Q: How does the starting nanobody sit on its target, the orange carotenoid protein of Cyanobacteriota?

Target: MTYTLNAPAAVSAGLAAPVSNAIAAFKGLTTDEQLGLLWVLYDNMGRSITPAAPGAARLQFAEGLLAQVKALSHTEQLQFMRDLVNRTSTSLTRAYGVLSNNTKLAFWFQLAEEMRGGTIVPVPITYQLGAAGQAVFGQISKLDFNQQITIMRQAVVTMGVDPLA

Starting nanobody: QVQLVETGGGLVQPGGSLRLSCTASGFTFGDYNMYWVRQAPGKGLEWLSGISKDGSKTSYARSVKGRFTISRDNAKNTLYLQMNSLQPDDTAVYFCVKPDPDPYDEDDDDYWGQGTQVTVSS

A: All structures and outcomes here are computed, not measured, with each effect judged by comparing predicted interfaces. Numbering is sequential along each chain, without an antibody scheme.

The nanobody's framework residues Val37, Leu45 and Trp112 cover target Ala57, Gln60 and Phe61, while its Tyr35 and Trp47 meet target Val98. Binder Asn33, Lys57 and Ser59 hold the target's tail, Pro163 to Ala165. In CDR3, Glu106 and Asp109 form salt bridges with target Arg153 and Arg58, respectively.

Q: What happens with binder Gly50 to Trp, Lys57 to Tyr and Val97 to Phe?

A: This variant is less likely to bind, by the model. Beforehand, Lys57 lies against target Leu164 and Ala165 and hydrogen-bonds to the latter's backbone, while Gly50 and Val97 graze target Leu164 and Phe61. Three aromatic rings may crowd these sites, but the variant has no reliable pose to confirm that.

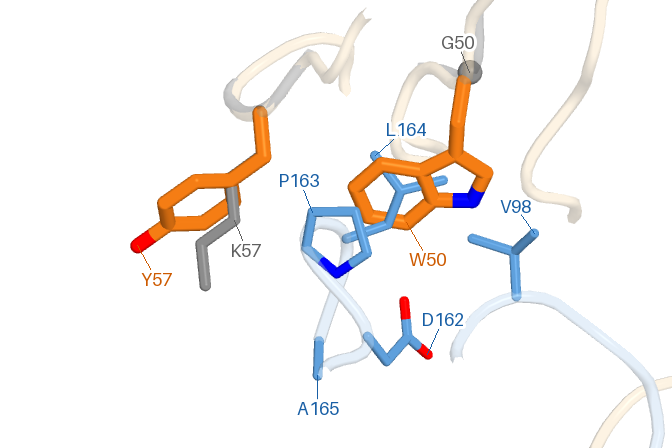
Lys57 to Tyr and Gly50 to Trp are overlaid on the earlier pose, with old side chains gray, new ones orange, and target residues, including Val98, Leu164 and Ala165, blue. These views use one predicted model apiece and draw its polar contacts as dashes; the text counts only contacts that most of the models share.

Q: And Ser52 to Tyr with Asp100 to Glu?

A: The pair is predicted to impair binding. Ser52 in CDR2 only brushes target Leu164, and Asp100 in CDR3 has no lasting partner. The variant cannot be placed confidently, and those sparse contacts don't explain the loss.

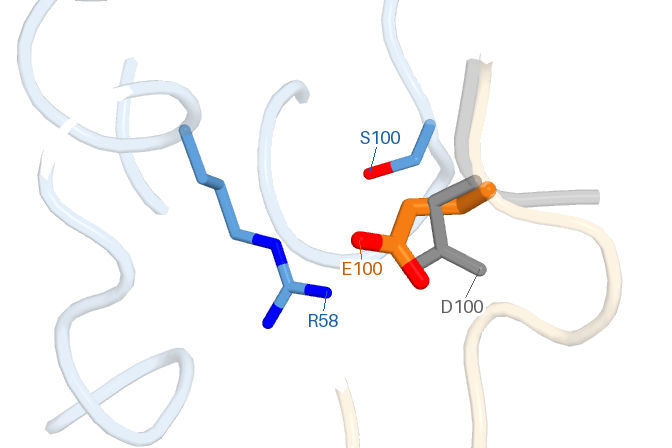
Asp100 to Glu is overlaid on the earlier pose near target Arg58 and Ser100.

Q: What about Pro103 to Val in CDR3?

A: Predicted binding is about the same, so the starting sequence remains the working design. Either residue just skims target Asn101. The pose shifts and binder Asp109 loses its salt bridge to target Arg58, suggesting that this bridge is dispensable here.

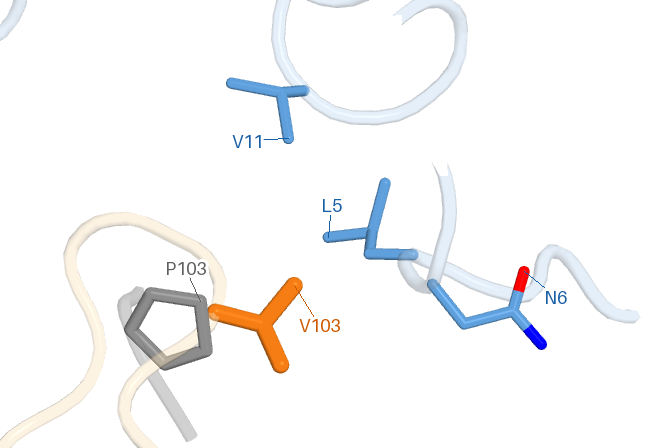
Pro103 to Val appears with target Leu5, Asn6 and Val11, the old binder laid onto the new pose.

Q: How about Thr58 to Lys, Tyr104 to Glu and Asp108 to Glu?

A: Together they are predicted to improve binding, and all three enter the working design. Position 58 grazes target Leu164 either way. Position 104 gives up packing against target Val11 and Gln154 for a light touch on Asn101, and position 108 loses its backbone hydrogen bond to target Arg58. As the pose shifts, binder Glu106 settles against target Asn102, and binder Tyr35 leaves target Leu164. These contacts don't readily explain the gain.

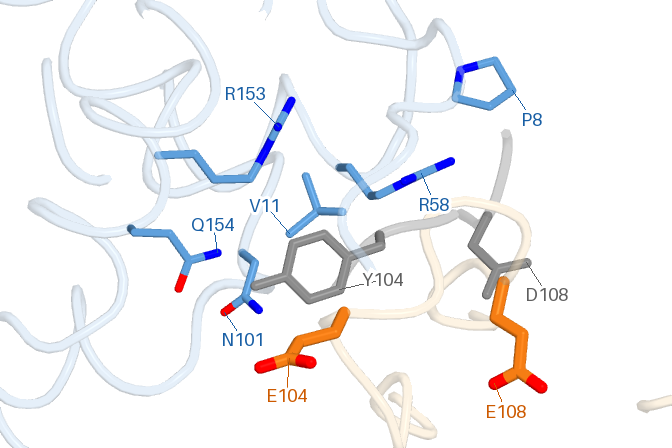
Tyr104 to Glu and Asp108 to Glu are shown with target Val11, Arg58, Asn101, Arg153 and Gln154.

Q: What comes of Asn33 to Arg, Gly50 to Lys and Asp109 to Ser?

A: By the model, binding becomes far less likely. In the working design, Asn33 and Gly50 sit by target Leu164, and Asp109 brushes target Arg58. No trustworthy pose emerges, but long, positive side chains may fit poorly beside a nonpolar leucine.

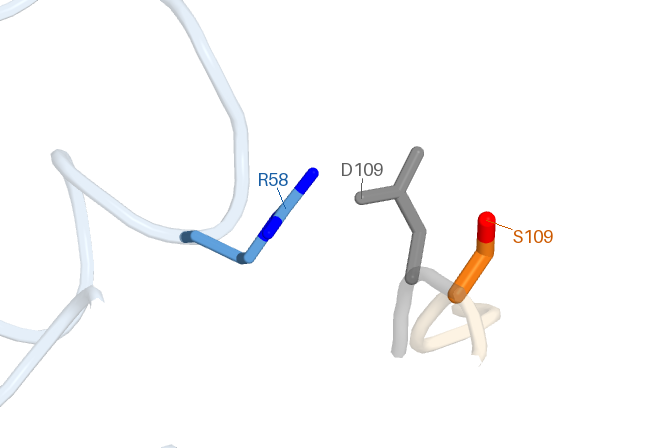
Asp109 to Ser is overlaid on the earlier pose beside target Arg58.

Q: And Glu104 to Asp alone?

A: Predicted binding is essentially unchanged, and Glu104 stays. The shorter acid loses a faint contact with target Asn101, which apparently matters little in this design.

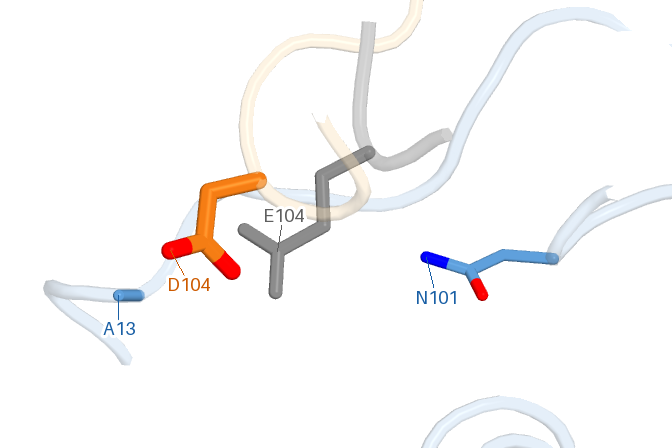
Glu104 to Asp is shown with target Ala13 and Asn101.

Q: What does Lys57 to Leu do?

A: This single swap is predicted to impair binding severely. Lys57 rests along target Leu164 and Ala165 and donates a hydrogen bond to the Ala165 backbone. Leucine is shorter, branched and lacks the amino group, so lost reach or polarity is a plausible cause, though the new pose is uncertain.

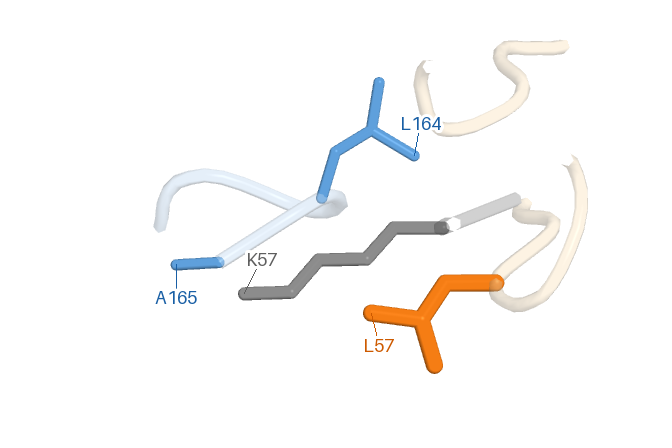
Lys57 to Leu is shown beside target Leu164 and Ala165.

Q: How do Asn33 to Glu and Ser59 to Thr fare?

A: The model makes this variant far less likely to bind. Asn33 ordinarily lies against target Leu164, and Ser59 against target Pro163. An added charge or methyl branch could disturb that fit, but the variant has no dependable pose, and neither swap can be singled out.

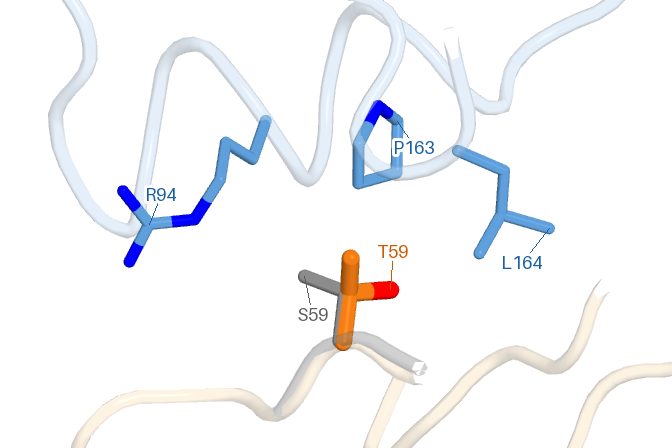
Ser59 to Thr is overlaid on the earlier pose near target Arg94, Pro163 and Leu164.

Q: What if Ser59 to Thr comes with Asp109 to Arg?

A: That is predicted to impair binding. Threonine again adds a branch beside target Pro163, and arginine puts a positive charge where Asp109 skims target Arg58. Crowding and repulsion are both possible, although the variant's placement is unresolved.

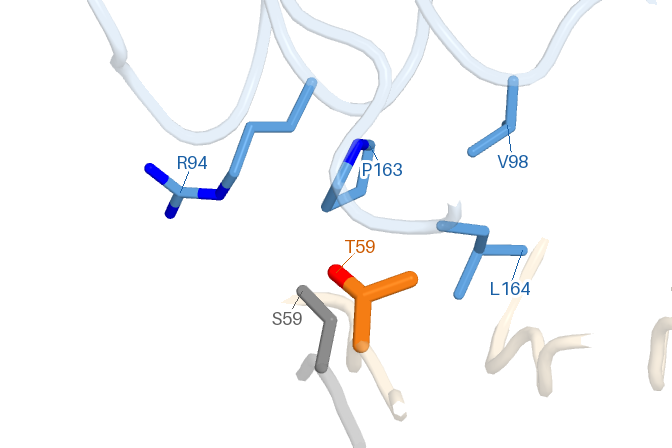
Ser59 to Thr is shown with target Arg94, Val98, Pro163 and Leu164.

Q: And Tyr35 to Asn, Ser59 to Tyr and Glu106 to Arg?

A: Binding is far less likely, by the model. The swaps remove a ring from target Val98, add bulk by target Pro163, and reverse the charge of a residue that touches target Asn102 and pairs with Arg153. Any of these could hurt, and no convincing pose tells them apart.

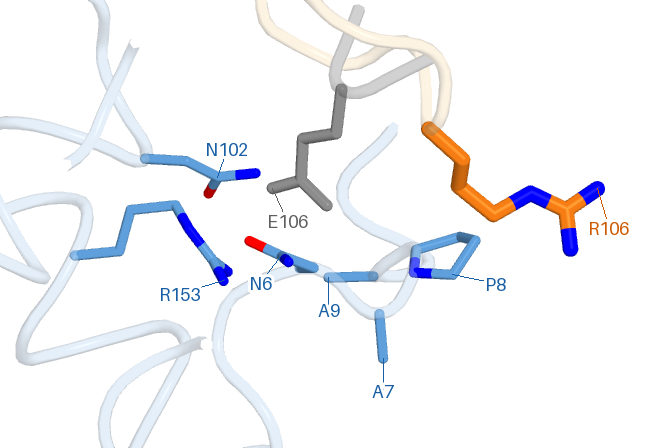
Glu106 to Arg is overlaid on the earlier pose near target Asn102, Arg153 and Asn6 through Ala9.

Q: What about Tyr32 to His, with Glu108 back to Asp?

A: These are predicted to improve binding greatly, and both join the working design. Neither position contacts the target steadily, before or after, so the effect seems indirect. Binder Leu45 gains packing against target Ala57 and a hydrogen bond from its backbone to target Gln60, and binder Ser59 bonds to target Arg94. Binder Glu106 meanwhile loses its salt bridge with target Arg153.

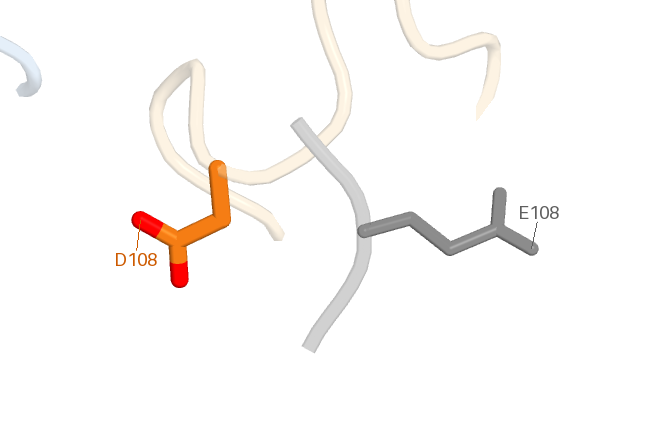
Glu108 to Asp is shown with the old binder laid onto the new pose and no target residue close enough to draw.

Q: How do Pro101 to Glu, Glu106 to Asp and Asp110 to Trp turn out?

A: This variant is more likely to bind, by the model, and becomes the working design. Position 101 has no stable contact either way. Where Glu106 meets target Pro54 and the Gly55 backbone, Asp106 forms a salt bridge with target Arg58 and a hydrogen bond with Asn102. Position 110 trades its own Arg58 bridge for packing against target Phe61. The shorter acid may thus take over the charge pairing while tryptophan covers a nonpolar patch. Elsewhere, binder Gln39 bonds to target Gln60, and target Phe61 gains binder Asp107 but loses Trp47.

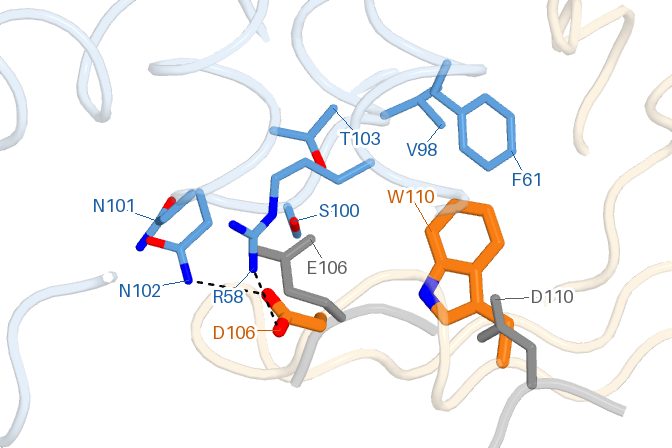
Glu106 to Asp and Asp110 to Trp are shown with target Arg58, Phe61, Val98 and Asn102.

Q: And Pro99 to Lys, Asp106 to Glu and Trp110 to Glu?

A: They are predicted to impair binding sharply. In a shifted pose, Lys99 reaches the backbone of target Val98 and Leu99, where proline has no steady contact. Glu110 still touches target Phe61 and bonds to Ser100 and Thr103. Glu106, however, loses the bridge to target Arg58, lying by Asn102 and Arg153. The new hydrogen bonds apparently cannot repay losing that bridge and the aromatic ring, or the cost of burying charges.

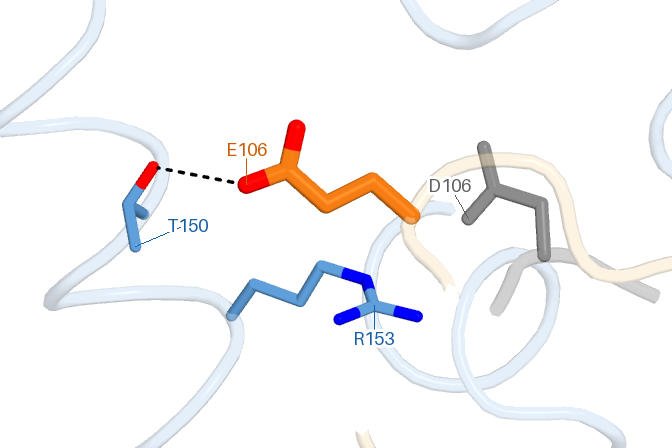
Asp106 to Glu appears with target Thr150 and Arg153, the old binder laid onto the new pose.

Q: What does Asp105 to Gln do?

A: It is predicted to improve binding and is carried forward. Both residues merely brush target Ser100. Binder Trp110 gains packing against target Val98, while binder Asp107 and Asp108 lose hydrogen bonds to target Ser100 and Ala57. Removing one charge from this very acidic loop may let it settle differently.

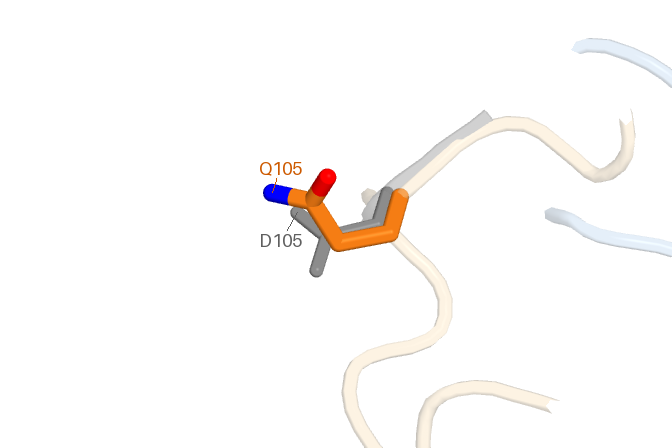
Asp105 to Gln is shown with no target residue near enough to draw.

Q: What about Ser59 to Phe with Asp108 to Gly?

A: The model finds this variant far less likely to bind. Phe59 lies against target Val98, Pro163 and Leu164 but forfeits serine's hydrogen bonds to target Arg94 and the Pro163 backbone. Binder Trp47 also leaves target Ala95 and Pro163, perhaps displaced by the ring. Gly108 loses aspartate's packing against target Ala57 and may loosen CDR3, so either swap could contribute.

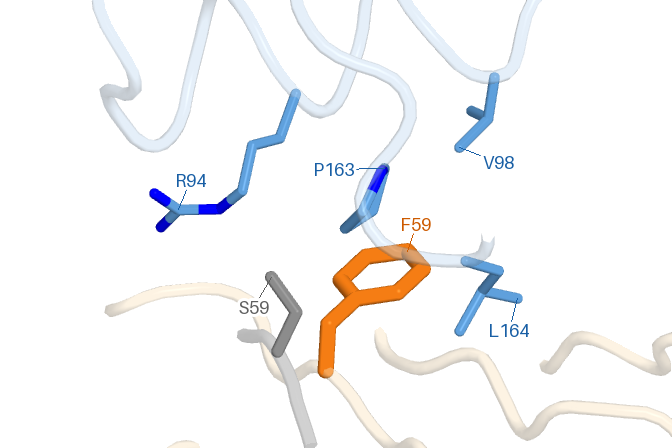
Ser59 to Phe is shown with target Arg94, Val98, Pro163 and Leu164.

Q: And Gly50 to Asn, Glu104 to Leu and Asp106 to Leu?

A: These are predicted to impair binding heavily. In the working design, Glu104 now bonds to target Asn101 and pairs with Arg153, while Asp106 engages target Arg58 and Asn102. The leucines keep none of these bonds, and binder Pro103 loses its hold on target Asn101. Asn50 packs more closely against target Leu164 than glycine does, but the lost polar network probably outweighs that.

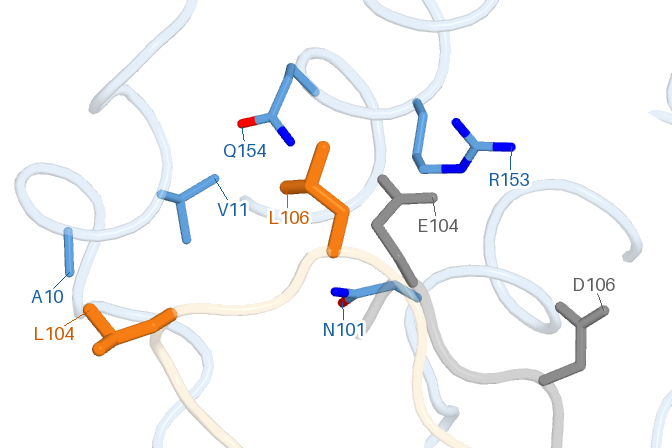
Asp106 to Leu and Glu104 to Leu appear with target Asn101, Arg153 and Gln154, the old binder laid onto the new pose.

Q: Which design comes out best overall?

A: The one carrying Tyr32 to His, Thr58 to Lys, Pro101 to Glu, Tyr104 to Glu, Asp105 to Gln, Glu106 to Asp and Asp110 to Trp. By the model, it is far more likely to bind than the start, and its interface is confidently predicted.

Final nanobody: QVQLVETGGGLVQPGGSLRLSCTASGFTFGDHNMYWVRQAPGKGLEWLSGISKDGSKKSYARSVKGRFTISRDNAKNTLYLQMNSLQPDDTAVYFCVKPDEDPEQDDDDWYWGQGTQVTVSS

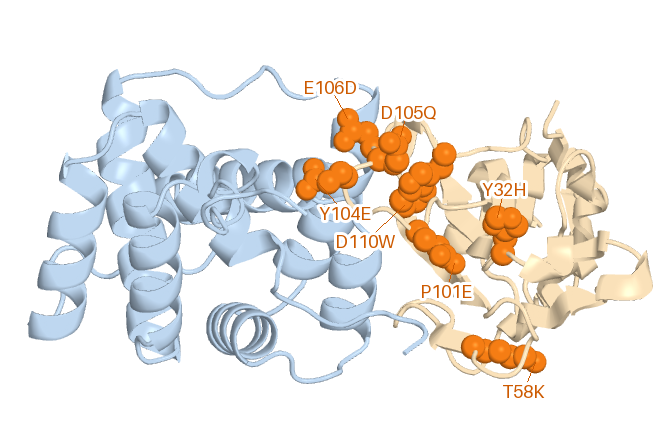
The final complex shows the target in pale blue and the binder in pale orange, with side chains that differ from the start as orange spheres.

Q: So what does this target want from a binder?

A: The predictions favor a nonpolar center with polar edges. Binder Val37, Leu45 and Trp112 cover target Phe61, and the binder's aromatic Tyr35, Trp47 and Trp110 cover target Val98. Alongside, binder Gln39 and the Leu45 backbone bond to target Gln60. In CDR3, they favor acids at 104 and 106, facing target Arg153 and Arg58, and neutral glutamine over aspartate at 105.

At the target's tail, they favor the binder's long Lys57 and small Asn33, Gly50 and Ser59, though only Lys57 is tested alone. They disfavor variants that add bulk or charge at those small positions, replace Lys57 with leucine, or give position 106 a nonpolar or positive side chain.